Mutating a nanobody against GrlR

The binder in this example, a nanobody, was modelled over a patch of GrlR made largely of loops. The patch comprised a turn bearing a proline and a leucine, a stretch of small residues with accessible backbone, and a second proline-containing loop. GrlR is a negative regulator of type III secretion, and this sequence came from Alphaproteobacteria.

Target sequence: MKSGLYRVHFQTPLGSGSGVVFASNGRLWGGDAGMYYVGTYSEEGNNLTADISIDRHTSNAGVTSVFGADQVTIKINGQVDGDNVKASGTSPQAPGITFSAVMSFISE

Starting nanobody: QVQLQESGGGLVQAGGSLRLSCVASGRITDNIVMVWFRQAPGKERKFVAAIYREKTYYAESVKGRFTISRDNAKNTVHLQMNSLKPEDTAVYYCHSRNRLTKEGYWGKGTQVTVSS

In silico complex, binder last:
Amino acid sequence: MKSGLYRVHFQTPLGSGSGVVFASNGRLWGGDAGMYYVGTYSEEGNNLTADISIDRHTSNAGVTSVFGADQVTIKINGQVDGDNVKASGTSPQAPGITFSAVMSFISE
Amino acid sequence: QVQLQESGGGLVQAGGSLRLSCVASGRITDNIVMVWFRQAPGKERKFVAAIYREKTYYAESVKGRFTISRDNAKNTVHLQMNSLKPEDTAVYYCHSRNRLTKEGYWGKGTQVTVSS
């Protein structure tokens, strides 16, 4: 996948959200209005795997994550197709909740 | 502000059944997902089941044994728990989340203890 900034749209049964992710050299950083994401990724061909930690960056009464928890880890499997990535994942903090996401390249 | 109150917890023998209820202080609108979580001692809170409109979702460990339902007229969500096992012992929390505004609320929890 190209190094750079990506728009991400994600969803679980609890709802959907959007954020941005910067991915480069096997590492990624990102966030949305309430949460930040940090993690690592590996590629083999067009197959992507990632381990992502999510935590709250802003104390904001009422706003909750799509996992129902403020601290979560997610294991991701995805497919890279040009400037786009389609991914799914699971979390031990929310077993049984399926996470899905799509990413689109914005800029270097 | 939405206030959530769980009830129906207690002590039950393995193989038994319990029915949990969660009453919301406000109307459960079409944008609200209602969720049950549980937390065993010393462990992280884990997803159990969710209901959004007509769709239901279950953790693999409870699928086939637990049934989530809601009664919109009473602003209530239920969790029917059958074939209970000692590993189901936990505090069960009701959670509501507005899928549009992303606001979420938690009840104080109800204890379920399953003896062997």

All structures were computed, as was every verdict on whether a mutation strengthened, weakened or preserved binding; nothing was measured. Residues are numbered sequentially along each chain, without an antibody numbering scheme. Each step was compared with the parent sequence, meaning the best design up to that point.

Step 1. The binder was mutated from Y to S at position 57, in CDR2, and from E to L at position 103, in CDR3. Y57 had rested on the target's P13, and E103 on its G62. Predicted binding after these mutations was stronger, and the variant became the parent sequence. S57 still met P13, while L103 reached both G62 and V63. The binder's R99 also gained a hydrogen bond to the P13 backbone, although its R97 no longer lay against L14 and its W106 left G68. Leucine plausibly suited the nonpolar V63 better than a charged glutamate had, but the two mutations were not tested separately.

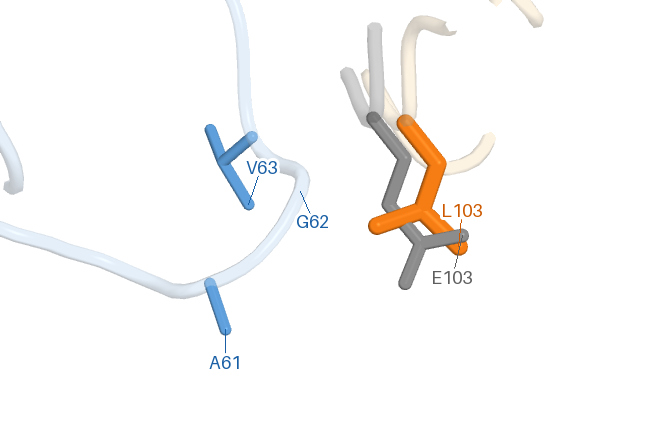
E to L at binder position 103 beside target A61, G62 and V63, with the old side chain gray, the new one orange and the target's residues blue. In every panel, a dashed line is a polar contact in that particular model; the text follows the consensus of the predictions, so the two can differ.

Step 2. Two CDR3 residues were changed, R to T at position 99 and K to N at position 102. R99 had lain along the target's L14 and G15 and hydrogen-bonded to the P13 backbone; K102 had bonded to T64 through its own backbone. The pair left the nanobody a much weaker binder by prediction, and the parent sequence was retained. The variant could not be placed reliably on the target. Both new side chains were shorter and uncharged, and threonine may have covered too little of the turn around L14.

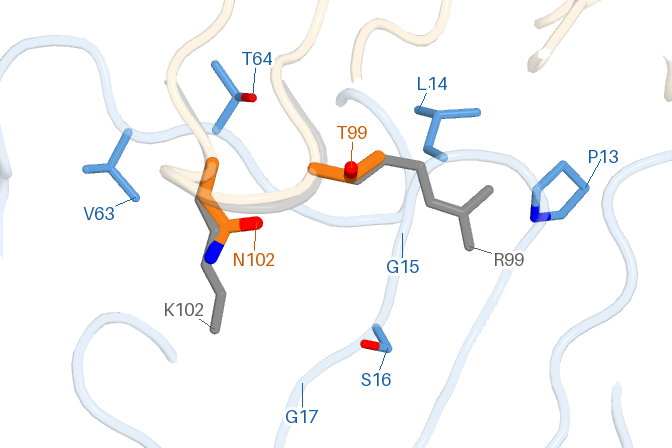
R to T at position 99 and K to N at position 102, overlaid on the parent's pose near target P13 to G17, V63 and T64.

Step 3. The mutations were S to T at position 57, which touched the target's P13, and G to Y at position 104, whose backbone was hydrogen-bonded to that of the target's G62. With these introduced, the computed affinity fell sharply, and both were discarded. No dependable binding geometry emerged. The added methyl group at 57 was a modest change, so suspicion fell on position 104, where having no side chain may have let the two backbones approach closely.

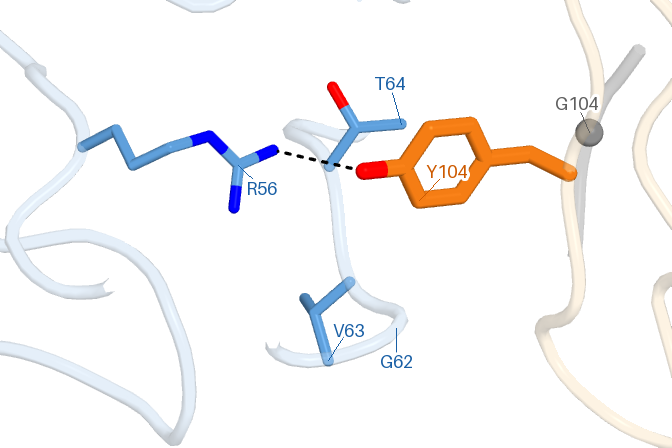
G to Y at position 104, shown with target R56, G62, V63 and T64.

Step 4. Position 57, against the target's P13, went from S back to Y, and position 99, spanning P13 to G15, went from R to L. Binding after this pair was predicted to be far weaker, so the parent sequence stood. The model found no convincing complex. Since Y57 had been accommodated in the starting design, L99 was the likelier cause: a leucine side chain cannot hydrogen-bond to the exposed backbone of the turn.

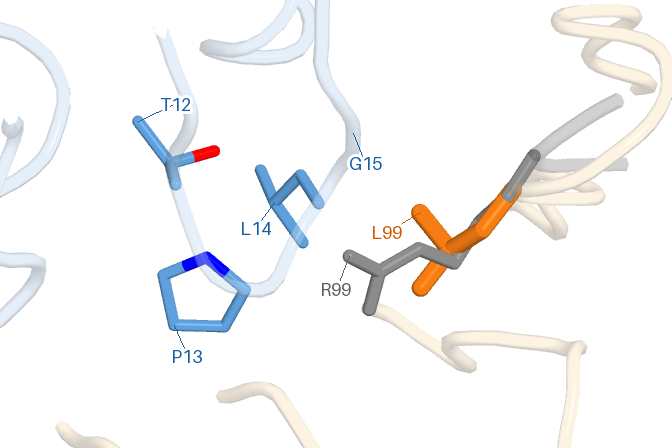
R to L at position 99, next to target T12, P13, L14 and G15.

Step 5. CDR3 was mutated from R to I at position 97 and from R to Y at position 99. R97 had hydrogen-bonded to the backbones of the target's L14, T64 and S65 and to the T64 side chain, and had also touched V66. R99 had run along P13 to G15. These mutations made the nanobody a far weaker predicted binder and were dropped. Its position on the target became uncertain. Isoleucine could not replace the arginine's bonds to two separate target segments, which may have been enough to explain the loss; the effect of the tyrosine could not be read separately.

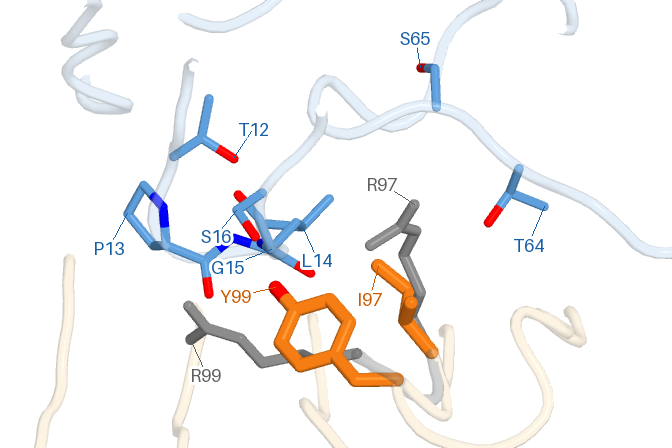
R to I at position 97 and R to Y at position 99, superimposed on the parent's pose beside target T12 to S16, T64 and S65.

Step 6. The changes were S to F at position 57, in contact with the target's P13, and L to S at position 103, in contact with its G62 and V63. With both in place, the modelled affinity fell, and the parent sequence was kept. F57 still lay on P13, and the binder's R97 regained contact with L14, but S103 only grazed G62 and missed V63. This agreed with step 1 in suggesting a benefit from leucine at 103, although both comparisons were equally consistent with a preference for a small residue at 57.

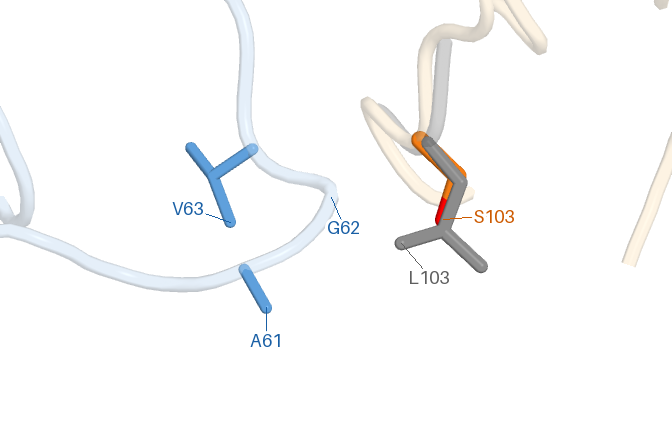
L to S at position 103, alongside target A61, G62 and V63.

Step 7. The binder was changed from V to Y at position 35, in CDR1, and from K to W at position 102. V35 had sat against the target's L14, and the K102 backbone had bonded to T64. Computed binding after these mutations was much weaker, and neither was adopted. No trustworthy pose was obtained. A large ring in place of valine may have crowded L14, or the tryptophan may have been too bulky beside the T64 loop.

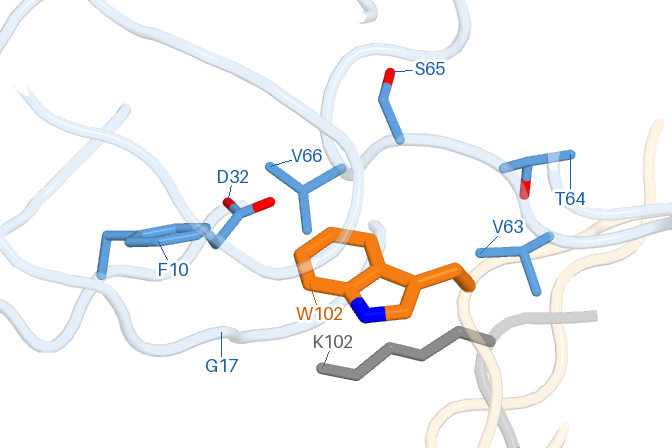
K to W at position 102, laid onto the parent's pose among target F10, G17, D32 and V63 to V66.

Step 8. The mutations were Y to I at position 58, which only brushed the target's G96, and G to L at position 104, the backbone partner of its G62. They left a much weaker binder in the prediction, and the parent sequence was unchanged. The variant had no well-defined placement. As in step 3, position 104 had acquired a large side chain, which pointed to the lost glycine, though Y58 might also have supported the nanobody's own structure.

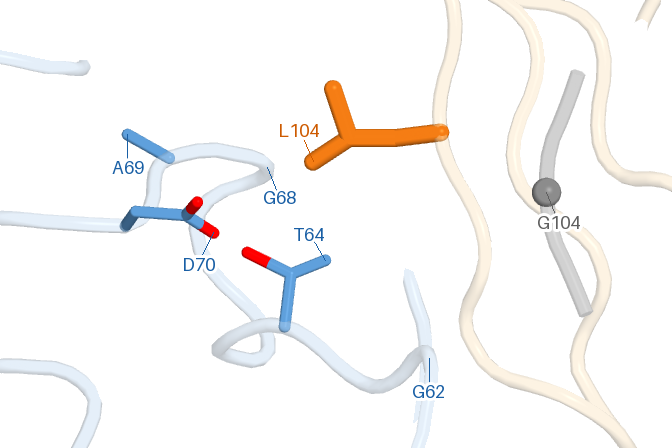
G to L at position 104, with target G62, T64, G68, A69 and D70.

Step 9. Both CDR1 residues touching the target's L14 were mutated, V to F at position 33 and V to F at position 35. With the two phenylalanines introduced, the predicted affinity dropped steeply, and the valines were retained. The complex could not be modelled with confidence. The mutations preserved nonpolar character, so size was the probable difficulty: the rings may have filled the space that L14 needed.

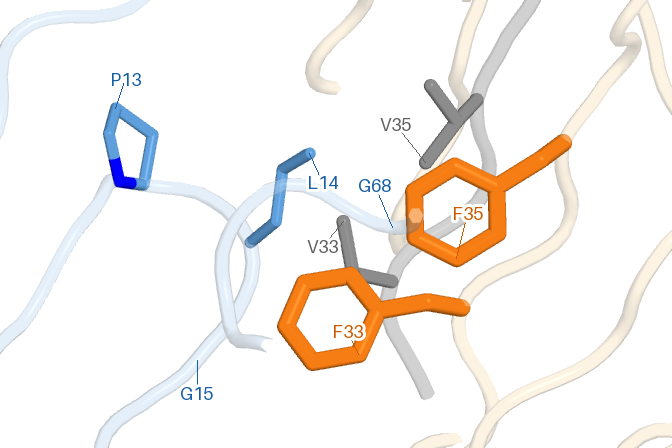
V to F at positions 33 and 35, near target P13, L14, G15 and G68.

Step 10. Position 33, against the target's L14, went from V to L, and position 58, at the fringe of its G96, went from Y to M. Binding was expected to be far weaker after these mutations, and the parent sequence stayed. Again no reliable pose was found. Even one extra carbon may have been too much beside L14. However, this was also the second setback involving loss of Y58, whose slight target contact did not explain such an effect.

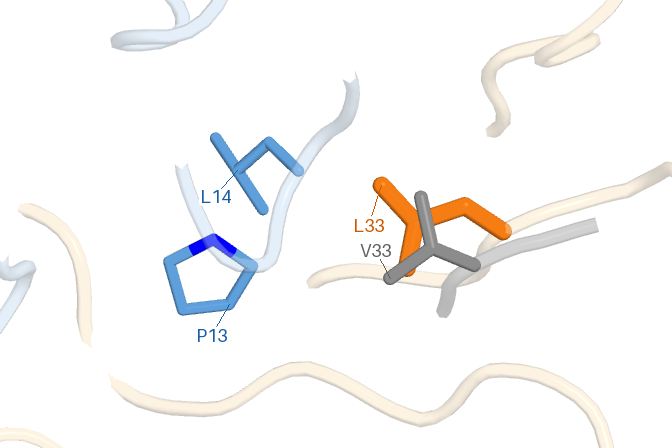
V to L at position 33, beside target P13 and L14.

Step 11. The changes were A to Y at position 59, a CDR2 residue in marginal contact with the target's P95 and G96, and G to L at position 104, backbone-bonded to its G62. The pair made the nanobody a far weaker binder in the calculation and was set aside. No credible arrangement of the two proteins resulted. Replacing G104 had now gone badly alongside three different mutations, which strengthened the case for glycine there and left the effect of Y59 unknown.

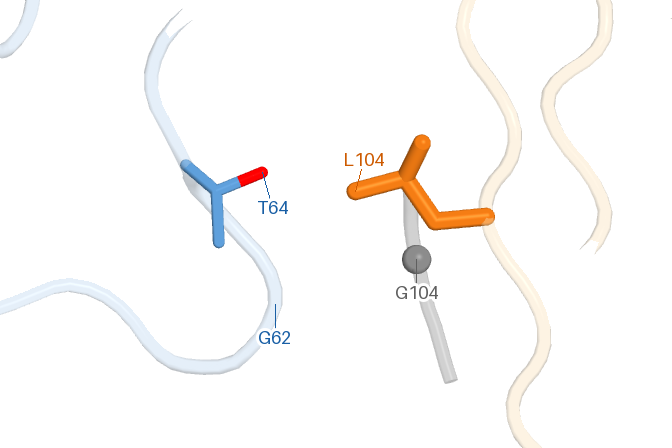
G to L at position 104, next to target G62 and T64.

Step 12. Adjacent CDR3 residues were mutated, R to Y at position 99 and L to Y at position 100. R99 had contacted the target's P13 to G15, whereas L100 had made no consistent contact. With the two tyrosines introduced, the computed affinity rose greatly, and this variant became the parent sequence. Y99 lay across L14, G15 and S16, hydrogen-bonded to the T12 backbone, and paired its own backbone with that of S16. Y100 only skimmed S16. The binder's K102 gained contact with V66 but lost its backbone pairing with T64, while F47 left G96 and R97 left V66. A flat ring can lie closely over a glycine-containing strand, so Y99 probably contributed most, although it was not isolated. Its success here also pointed to the loss of R97 as the trouble in step 5.

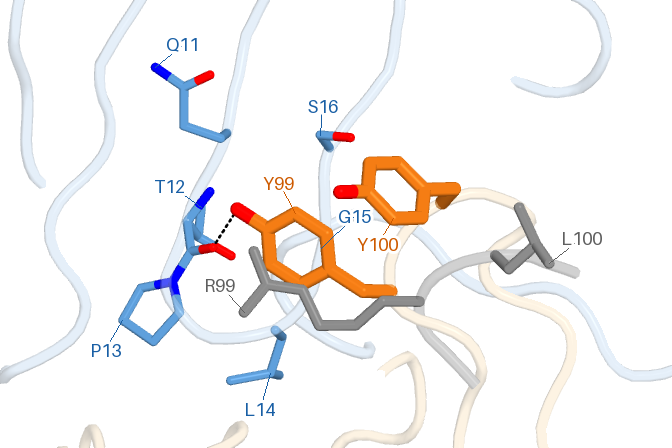
R to Y at position 99 and L to Y at position 100, along target Q11 to S16.

Step 13. Two starting residues were restored, Y to R at position 99 and L to E at position 103. Y99 had engaged the target's T12 and L14 to S16, and L103 its G62 and V63. Predicted binding after these reversions was much weaker, and they were not kept. R99 touched only G15, and E103 only G62. The binder's K102 lost V66, while its K46, F47 and R97 regained contact with P95, G96 and V66, respectively. Y100 was still present, so it could not sustain the gain without help from Y99, L103 or both.

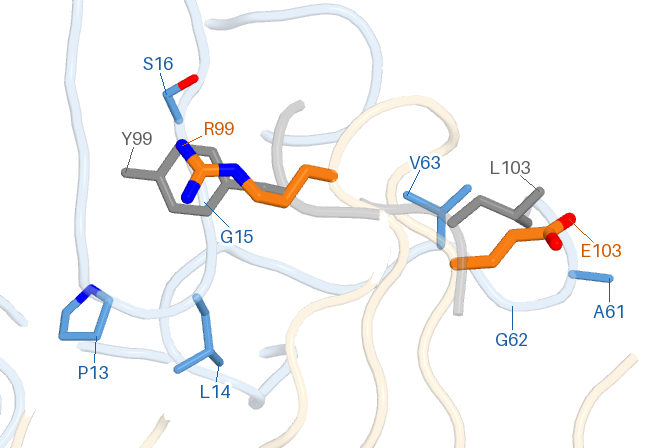
Y to R at position 99 and L to E at position 103, with target P13 to S16 and A61 to V63.

Step 14. The mutations were A to I at position 59, which had barely reached the target's P95 and G96, and K to L at position 102, which now touched V66 and hydrogen-bonded to the S16 backbone. They left the nanobody a stronger predicted binder, and both entered the parent sequence. I59 rested against P95, and L102 settled among G15, S65 and V66. The binder's F47 recovered G96, while Y99 lost its bond to T12. The added contact from medium-sized hydrophobic side chains apparently outweighed two lost hydrogen bonds, though the share of each mutation was unknown.

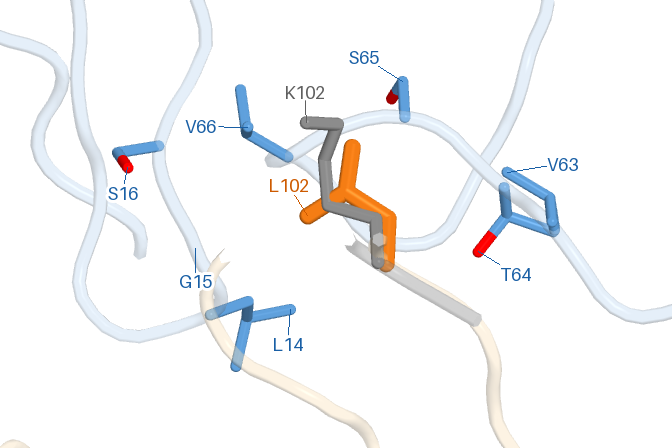
K to L at position 102, between target L14 to S16 and V63 to V66.

Step 15. Two residues were shortened, V to A at position 33 and Y to A at position 99. V33 had touched the target's L14, and Y99 had covered L14 to S16 while pairing with the S16 backbone. With the alanines introduced, the modelled affinity fell a long way, and the parent sequence was retained. A33 still met L14, but A99 scarcely reached S16. The binder's R97 lost its bonds to the L14 backbone and the T64 side chain, and I59 left P95. New contacts of binder F37 with L14, A50 with P13 and Y52 with G15 suggested that the nanobody had shifted, perhaps because the tyrosine ring no longer held the strand in place.

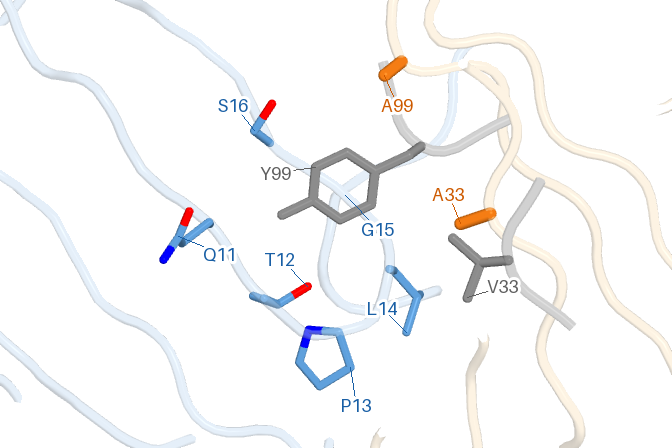
V to A at position 33 and Y to A at position 99, near target Q11 to S16.

Step 16. CDR3 was changed from R to P at position 97 and from Y to D at position 99. R97 had hydrogen-bonded to the target's L14, T64 and S65, and Y99 had lain over L14 to S16. Binding after these mutations was computed to be far weaker, and both were rejected. The model could not settle on a pose. Proline removed the arginine's hydrogen-bond donors and may have distorted the base of CDR3, while aspartate offered a short, charged group in place of a broad ring.

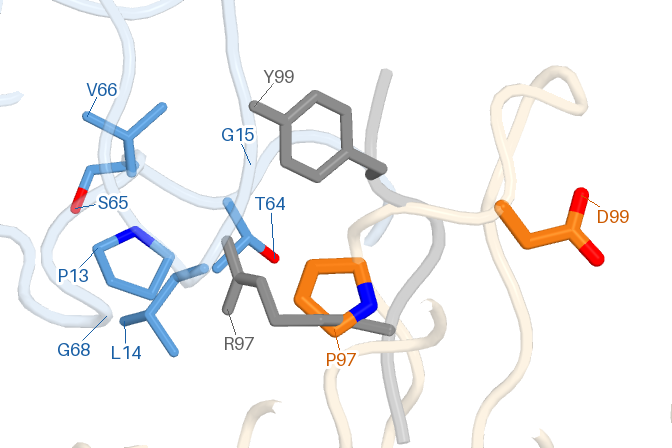
R to P at position 97 and Y to D at position 99, with target P13 to G15, T64 to V66 and G68.

The best design was the parent sequence from step 14, carrying S57, I59, Y99, Y100, L102 and L103. It had a confidently modelled interface and was predicted to bind far more strongly than the starting nanobody.

Final nanobody: QVQLQESGGGLVQAGGSLRLSCVASGRITDNIVMVWFRQAPGKERKFVAAIYREKTSYIESVKGRFTISRDNAKNTVHLQMNSLKPEDTAVYYCHSRNYYTLLGYWGKGTQVTVSS

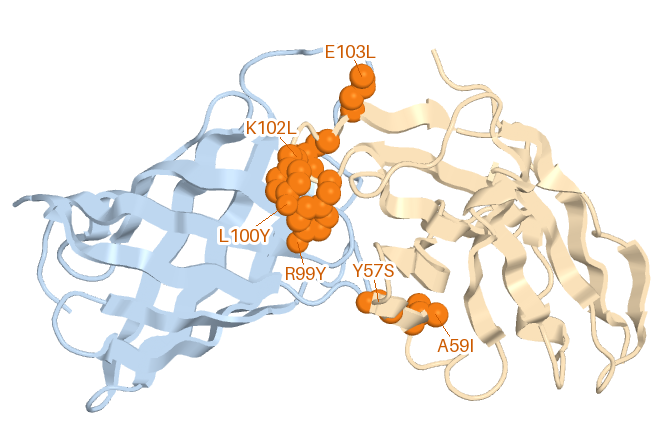
The whole final complex, with the target pale blue, the binder pale orange and the side chains that differ from the start shown as orange spheres.

The predictions favored a binder that surrounded the target's L14 with nonpolar residues, here V33, V35 and F47, and tied that turn to the T64 loop through the hydrogen bonds of an arginine at position 97. They favored tyrosine at 99, lying over the target's L14 to S16, and glycine at 104, pairing with the G62 backbone. Leucines at 102 and 103 suited the target's V66 and V63. At the edges, binder S57 met P13 and I59 met P95, while Y100 made little direct contact.

The changes to avoid, by the same predictions, were larger residues at binder positions 33 and 35, a bulky side chain at 104, loss of R97, small or aliphatic residues at 99, and polar residues at 103. Replacing Y58 also warranted caution. Because every step paired two mutations, these preferences were inferences, best supported where the same pattern recurred with different partners.